The target is NrdI from Staphylococcaceae, a flavoprotein that helps assemble the cofactor of class Ib ribonucleoside-diphosphate reductase. The site is a surface of helices and loops, formed largely by the C-terminal part of the chain.

Target sequence: MNTGGIIEDVKSSNTKVKDNLSLVYYSRTGKTERFIEKVTEVFDIPTSSINEYQSGKYILITPTYNFGEVPVEINEFLVNHNENMVAVMSAGNKNWGQNFAKSGETLSKKYNVDLIGKIEMMGTQSDIEKLVNYIKQME

The binder is a 116-residue nanobody (VHH) with the starting sequence: EVQLQASGGGLVQAGGSLRLSCAASRSVSDFLRSGWYRQAPGKQRELVASILKLGYTYYPDSVKGRFAISRDNAENTVYLQMNSLKPEDTAVYYCNTQEGLSKSFWGQGTQVTVSS

Predicted starting complex, target first:
Amino acid sequence: MNTGGIIEDVKSSNTKVKDNLSLVYYSRTGKTERFIEKVTEVFDIPTSSINEYQSGKYILITPTYNFGEVPVEINEFLVNHNENMVAVMSAGNKNWGQNFAKSGETLSKKYNVDLIGKIEMMGTQSDIEKLVNYIKQME
Amino acid sequence: EVQLQASGGGLVQAGGSLRLSCAASRSVSDFLRSGWYRQAPGKQRELVASILKLGYTYYPDSVKGRFAISRDNAENTVYLQMNSLKPEDTAVYYCNTQEGLSKSFWGQGTQVTVSS
């Protein structure tokens, strides 16, 4: 057992994966942005819109439009930035049935990344917990 | 530091099956992704299966339907089940894991030889 070096674990409950990980989002109506705000109230992580993104690994938070489609803006963003996408979480409206939040399924399959979950509207506490737990497990 | 130990290779006749194992020195549930690659002489190393943190899997068309990747979190092991093996599956097989955002680890190769 190599426990001697543990004393130098200066409260290193490094629960946040801050080195080069951020949330990147797009929000046309503000609902996805509100979800991001809810997350940052309980978890310290950098965030940016697709228009503010510069570099680094990220989790994509995207809405779903047009009966299950990936927003055009997200598709355009990913042409040059998909290599840094670690995972995706997508939002939608359950009234769309099987098209509910389908943009995340499409992106997960296309880019071979985890779909962390599907968010109804602005998201629930359970949606926040799924995202935070996923991030914490990447330490 | 993650150490990976690949095993399960060998000689098998066409149509046969093998199961490769990749034992990890740390919990496999913490890996962002794990995968199996293969390299035949004179060819580039190619991905043949991957499994992501949440269990999503990917296979190229050349092995889809014949190969299956899985993991056992209690045994810290990632498996590749290879069925309906063909001579063109002959290669050295390597396992790979990604821990966190940037650290990637490779096992030593295990030879799979499929005879006609």
């Amino acid at each position: 057992m190599n426990t001697g070096g543990i004393i130098e674990d200066v409260k290193s409950s490094n629960t946040k994966v801050k080195d080069n990980l951020s949330l990147v989002y797009y929000s046309r109506t503000g609902k996805t942005e509100r979800f991001i705000e809810k997350v940052t109230e309980v978890f310290d992580i950098p965030t940016s819109s697709i228009n503010e993104y510069q570099s680094g690994k990220y989790i994509l938070i995207t809405p779903t439009y047009n009966f299950g489609e990936v927003p055009v803006e997200i598709n355009e963003f990913l042409v040059n930035h998909n290599e840094n996408m670690v995972a995706v979480m997508s939002a939608g409206n359950k009234n769309w049935g099987q098209n509910f939040a389908k943009s995340g399924e499409t992106l997960s399959k296309k880019y071979n990344v985890d779909l962390i979950g599907k968010i109804e509207m602005m998201g629930t506490q359970s949606d926040i917990e799924k995202l935070v737990n996923y991030i914490k497990q990447m330490e | 530091e993650v150490q990976l130990q690949a095993s399960g290779g060998g000689l098998v006749q066409a149509g046969g099956s093998l199961r490769l194992s990749c034992a990890a020195s740390r919990s496999v549930s913490d890996f962002l992704r794990s995968g199996w690659y293969r390299q035949a002489p004179g060819k580039q190393r190619e991905l043949v299966a991957s499994i992501l943190k949440l269990g999503y899997t990917y296979y190229p068309d050349s092995v889809k339907g014949r190969f299956a990747i899985s993991r056992d979190n209690a045994e810290n092991t990632v498996y590749l089940q290879m069925n309906s093996l063909k001579p063109e599956d002959t290669a050295v097989y390597y396992c790979n894991t990604q821990e966190g955002l940037s650290k990637s680890f490779w096992g030593q190769g295990t030879q799979v030889t499929v005879s006609s």

All structures and outcomes here are computed predictions, not experimental results. Residues are numbered sequentially along each chain, not by an antibody scheme, and belong to the binder unless identified as the target's. Each variant is built on and compared with the reference, the best design up to that point.

## Variant 1: Y56->D

If Y56->D in CDR2 is tested, it should come out behind the starting design. The mutation trades an aromatic ring for a short acidic side chain. Neither design can be placed reliably on the target, so contacts cannot explain the difference. Y56 stays.

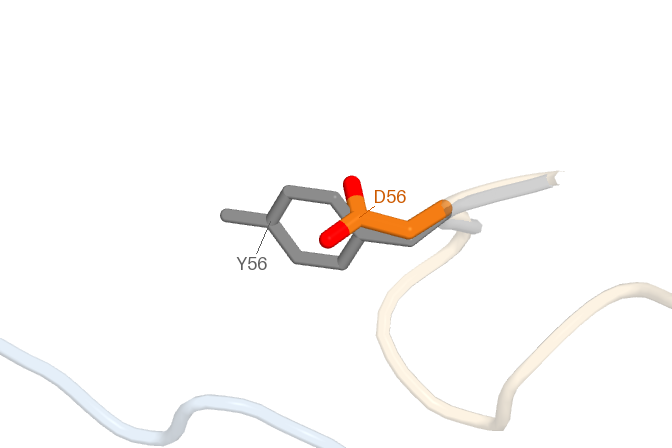
Y56->D, with the old binder laid onto the new pose and no target residue near enough to draw; close-ups show old side chains in gray, new ones in orange and target residues in blue. In every panel, a dashed line is a polar contact in that particular model; the text counts only contacts that most of the models share.

## Variant 2: K53->Y

The K53->Y variant is expected to bind more tightly than the reference. The binder now adopts a defined pose, in which Y53 of CDR2 rests against target Y134 and Q137 while its backbone hydrogen-bonds to target D114. The ring probably offers this helical surface a broader, more rigid partner than lysine does. This variant becomes the reference.

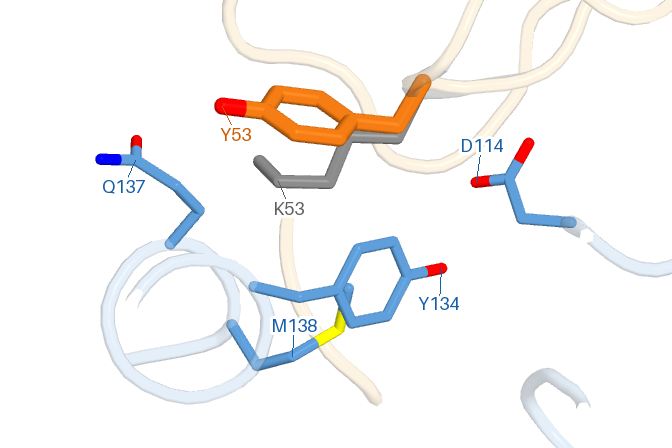
K53->Y with target D114, Y134, Q137 and M138.

## Variant 3: D30->A, L52->T, Y58->W

With D30->A in CDR1 and L52->T and Y58->W in CDR2, the binder is predicted to outperform the reference. L52 lies against target V113 and D114; T52 keeps the valine contact and hydrogen-bonds to the aspartate, a natural partner for a hydroxyl. W58 meets target N112, as Y58 does. A30 grazes target Q137, whereas D30 has no lasting contact. The new hydrogen bond may contribute, but no mutation is isolated. All three are carried forward.

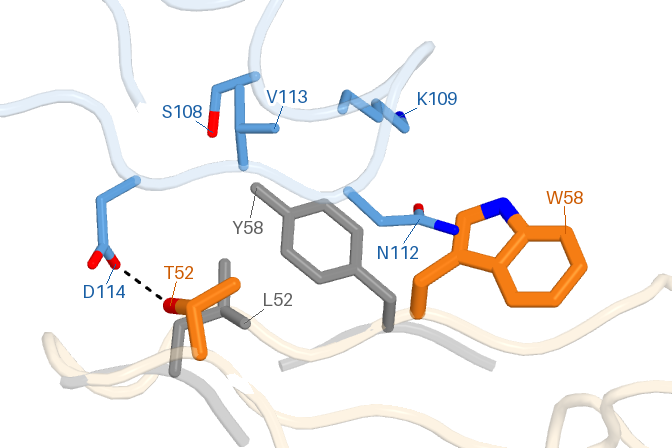
L52->T and Y58->W with target S108, K109, N112, V113 and D114.

## Variant 4: Y53->Q

In the Y53->Q variant, predicted recognition of the target is poorer. Glutamine preserves the backbone hydrogen bond to target D114 and the hydrogen bond that Y53 now makes to target Q137, but loses the packing against target Y134 and Q137. Hydrogen bonding alone seems unable to replace the ring, and Y53 is retained.

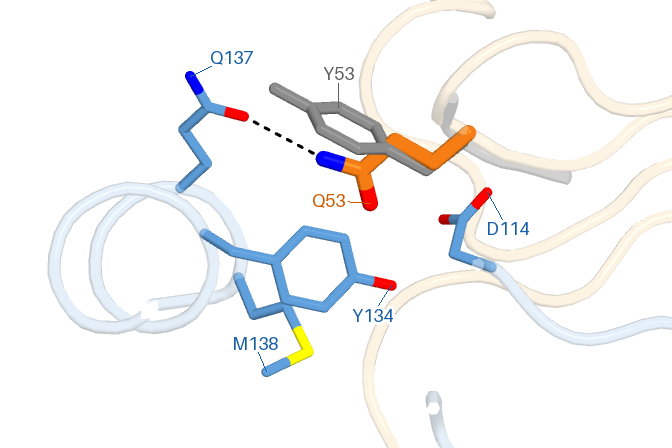
Y53->Q with target D114, Y134, Q137 and M138.

## Variant 5: Y53->Q, Y56->D, L101->I

Combining Y53->Q and Y56->D in CDR2 with L101->I in CDR3 is predicted to strongly disfavor binding. No reliable pose remains. In the reference, Y56 lies against target D114 and L115 and hydrogen-bonds to the latter's backbone, while L101 contacts target K18, L21, V86 and M138. Both CDR2 mutations are already unfavorable singly, and D56 may be repelled by target D114. The share of L101->I is unknown, and the reference stands.

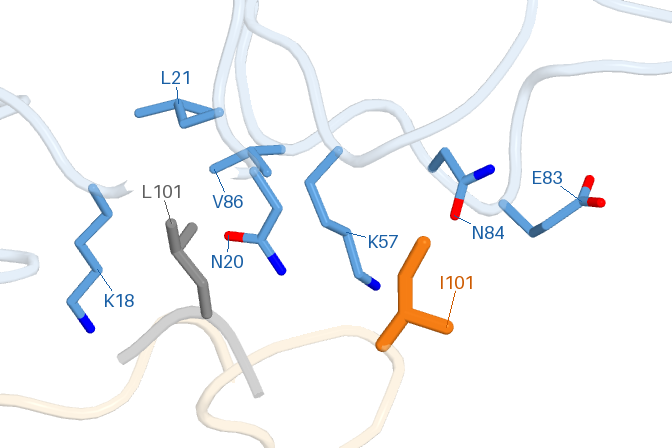
L101->I, with the variant laid onto the earlier pose near target K18, L21, K57 and V86.

## Variant 6: Y53->K

The mutation Y53->K restores the starting residue, and the predicted outcome for binding is a decline. Lysine keeps the backbone hydrogen bond to target D114 and still lies along target Y134 and Q137, hydrogen-bonding to the latter's backbone. L101 also gains contact with target K57. These contacts do not readily explain the decline, although a flexible chain may cost more to hold in place than a ring. Y53 stays.

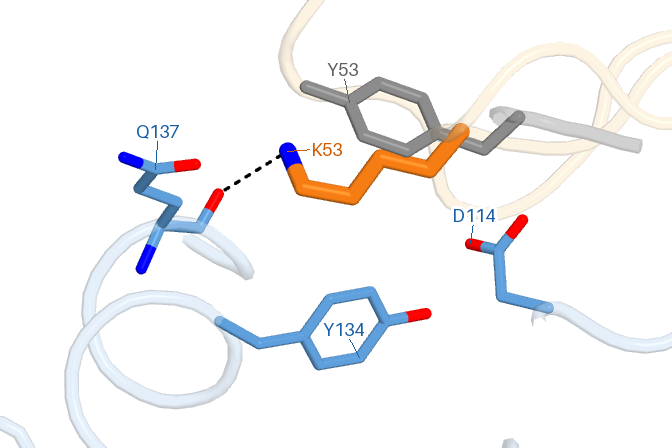
Y53->K with target D114, Y134 and Q137.

## Variant 7: A30->H, G55->K, Y56->E

If A30->H, G55->K and Y56->E are tested together, the variant should fall far behind the reference. It has no dependable pose. In the reference, A30 and G55 only brush target Q137 and D114, respectively, and larger residues may not fit there. E56 also replaces a ring with an acid beside target D114. These possible causes cannot be separated, and none of the mutations is kept.

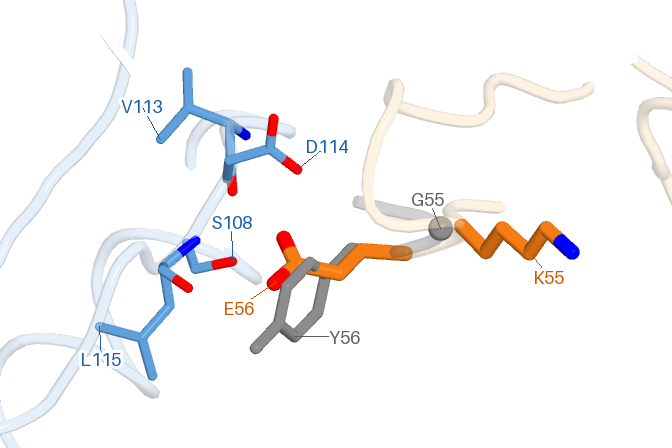
Y56->E and G55->K, with the variant laid onto the earlier pose near target S108, V113, D114 and L115.

## Variant 8: S29->R

The S29->R variant is expected to bind more tightly than the reference. S29 in CDR1 makes no persistent contact, whereas arginine hydrogen-bonds to the backbone of target K136 and E139. Neighboring A30 also settles against target M138. A long, positively charged donor plausibly suits the exposed carbonyls at the end of the target's last helix. R29 joins the reference.

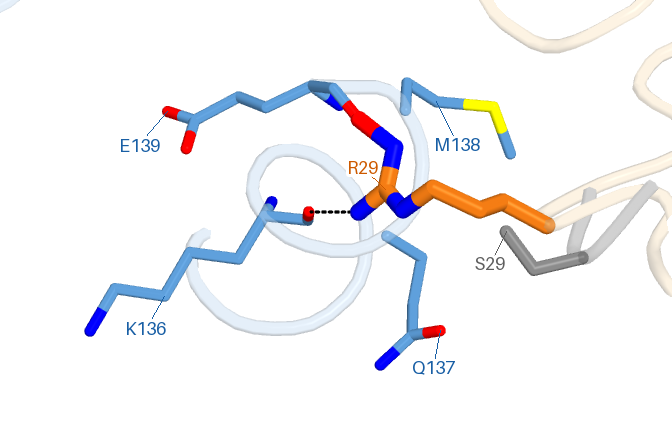
S29->R with target K136, Q137, M138 and E139.

## Variant 9: T52->K

With T52->K, the binder is predicted to underperform the reference by a wide margin. T52 sits against target V113 and hydrogen-bonds to target D114, and this mutation alone leaves the pose undefined. Although its charge complements the aspartate, lysine is probably too long for the space. T52 is retained.

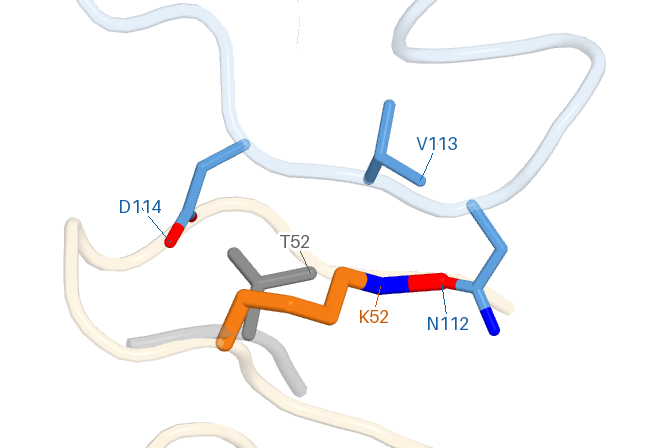
T52->K with target N112, V113 and D114.

## Variant 10: L101->F

In the L101->F variant, predicted recognition of the target is better. Phenylalanine keeps leucine's contacts with target L21, V86 and M138 and extends to target Y134 and I135, suggesting that it fills this hydrophobic patch more completely. The backbones of F101 and S102 gain hydrogen bonds to target K57, and R29 shifts a hydrogen bond from the backbone of target K136 to that of target M138. F101 is carried forward.

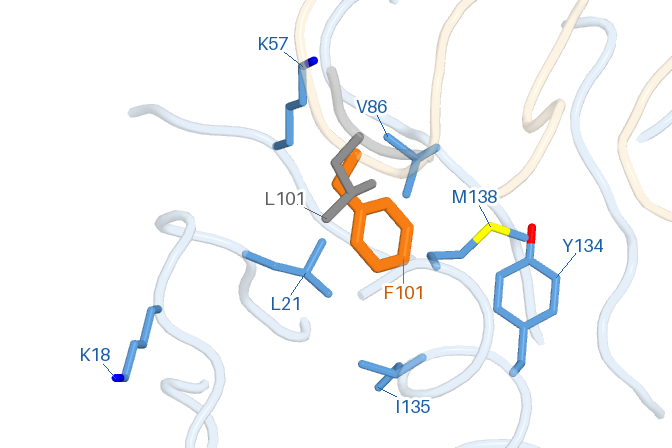
L101->F with target L21, K57, V86, Y134, I135 and M138.

## Variant 11: R29->H, Y56->D, G100->Q

Together, R29->H, Y56->D and G100->Q are predicted to strongly disfavor binding. The binder can no longer be placed with confidence. Histidine may lack arginine's reach to the backbone of target M138 and E139, and glutamine adds bulk where G100 skims target M138. D56 removes the ring that rests on target D114 and L115. The result fits the other acidic replacements at position 56 without isolating that cause. The reference is unchanged.

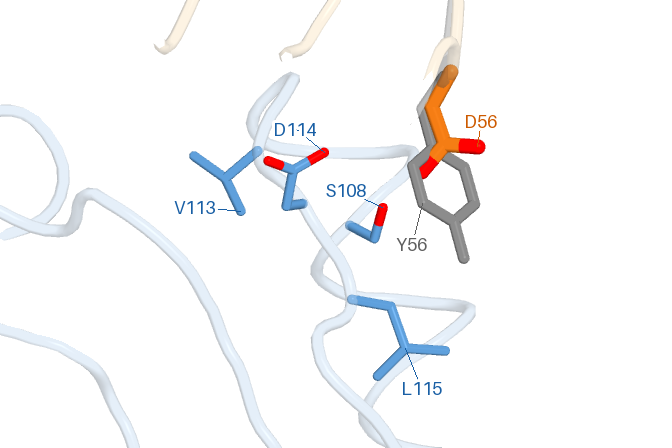
Y56->D, with the variant laid onto the earlier pose near target S108, V113, D114 and L115.

## Variant 12: F101->Y

The mutation F101->Y adds a hydroxyl to the ring, and the predicted outcome for binding is a decline. Tyrosine still contacts target L21, V86 and M138, but packing against target Y134 and I135 disappears, as do the backbone hydrogen bonds from positions 101 and 102 to target K57. New hydrogen bonds, from Y101 to the backbone of target I135 and from R33 to that of target N112, apparently do not compensate. The hydroxyl may unseat the ring from its nonpolar surroundings. F101 stays.

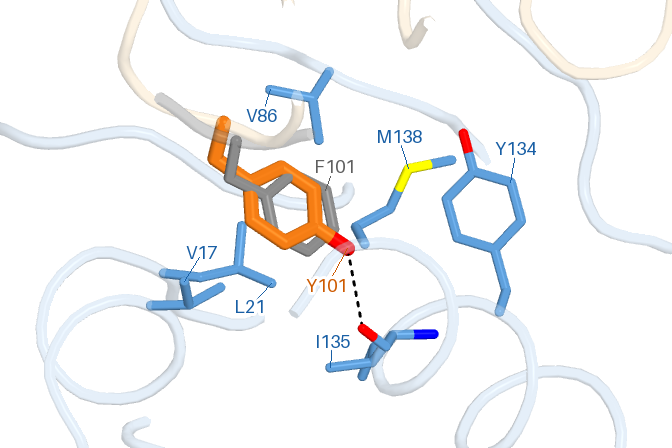
F101->Y with target V17, L21, V86, Y134, I135 and M138.

## Variant 13: R29->S, F101->L, K103->S

If R29->S, F101->L and K103->S are tested together, the variant should come out far behind the reference. S29 loses the hydrogen bonds to the target's C-terminal backbone, and A30 no longer rests on target M138. L101 gives up target Y134 and I135, and the CDR3 backbone bonds to target K57 vanish. Undoing two favorable mutations probably explains much of the decline; the cost of losing K103's light contact with target K57 is unresolved. The reference stands.

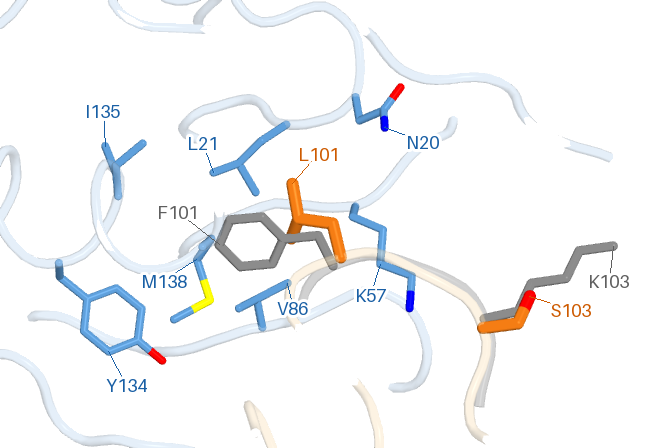
F101->L and K103->S with target L21, K57, V86, Y134, I135 and M138.

## Variant 14: R29->S

The R29->S variant is expected to bind less tightly than the reference. Serine loses arginine's hold on target M138 and E139. F101 and S102 also lose their backbone bonds to target K57, suggesting that R29 helps steady the wider interface. The decline is smaller than in variant 13, so the CDR3 mutations there probably add a cost. R29 is retained.

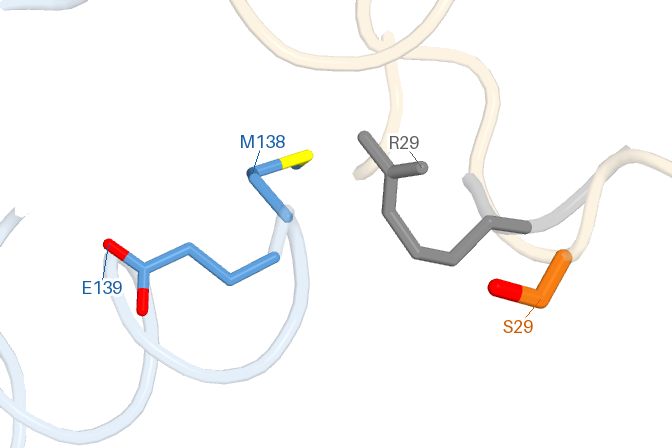
R29->S with target M138 and E139.

## Variant 15: T52->Q, L54->N, F101->I

With T52->Q, L54->N and F101->I, the binder is predicted to underperform the reference greatly. No trustworthy pose emerges. Glutamine lengthens the side chain beside target V113 and D114, asparagine puts a polar group where L54 meets target D114 and Y134, and isoleucine removes the ring from the hydrophobic patch. Any of these could contribute, and none is kept.

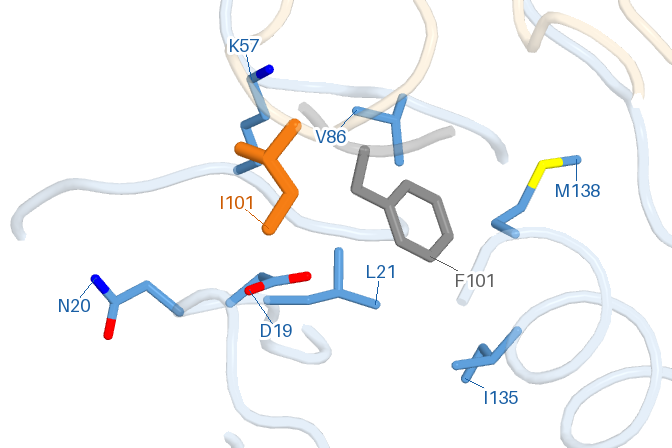
F101->I, with the variant laid onto the earlier pose near target L21, K57, V86, I135 and M138.

## Variant 16: L54->Y

In the L54->Y variant, predicted recognition of the target is about the same. Tyrosine keeps the backbone hydrogen bond to target D114 and the packing against target D114 and Y134. It also reaches target L115 and I116, while L32 gains contact with target Y134. The added contacts bring no clear advantage, so L54 stays.

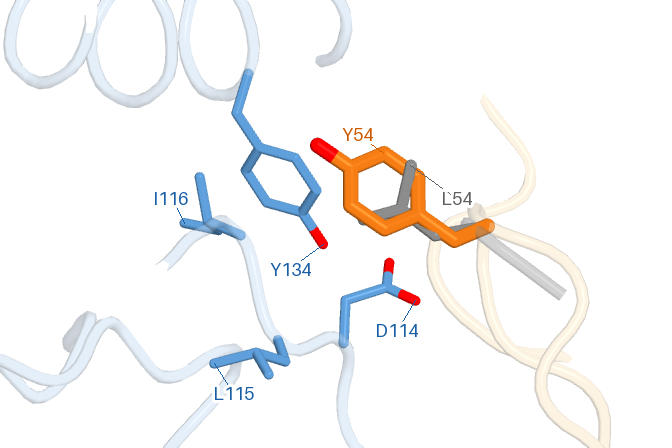
L54->Y with target D114, L115, I116 and Y134.

## The resulting design

The best design overall is variant 10, which carries S29->R, D30->A, L52->T, K53->Y, Y58->W and L101->F. It is predicted to bind far better than the starting design, and its interface is modelled with confidence.

Final sequence: EVQLQASGGGLVQAGGSLRLSCAASRSVRAFLRSGWYRQAPGKQRELVASITYLGYTWYPDSVKGRFAISRDNAENTVYLQMNSLKPEDTAVYYCNTQEGFSKSFWGQGTQVTVSS

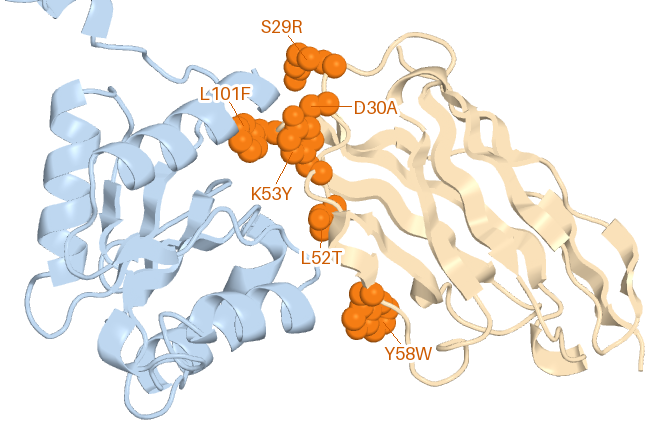
The final complex, with the target in pale blue, the binder in pale orange and side chains that differ from the start as orange spheres.

## What the target favors

In CDR2, the predictions favor a compact hydrogen-bonding residue at position 52, beside target V113 and D114, and an aromatic ring at 53 against target Y134 and Q137. Position 54 bonds to target D114 through its backbone and accepts leucine or tyrosine. Y56 covers target D114 and L115, and W58 meets target N112. Because A30, T52 and W58 enter together, their benefit is supported only as a set.

In CDR3, the predictions favor a nonpolar ring at 101, set among target L21, V86, Y134, I135 and M138, with the backbone of 101 and 102 bonded to target K57. In CDR1, they favor a long donor such as arginine at 29, reaching the target's C-terminal backbone, with A30 and L32 against target M138.

The predictions argue against lysine at 52, glutamine or lysine at 53, serine at 29, and leucine or tyrosine in place of F101. They also argue against an acid at 56, beside target D114: every variant carrying one falls behind its reference.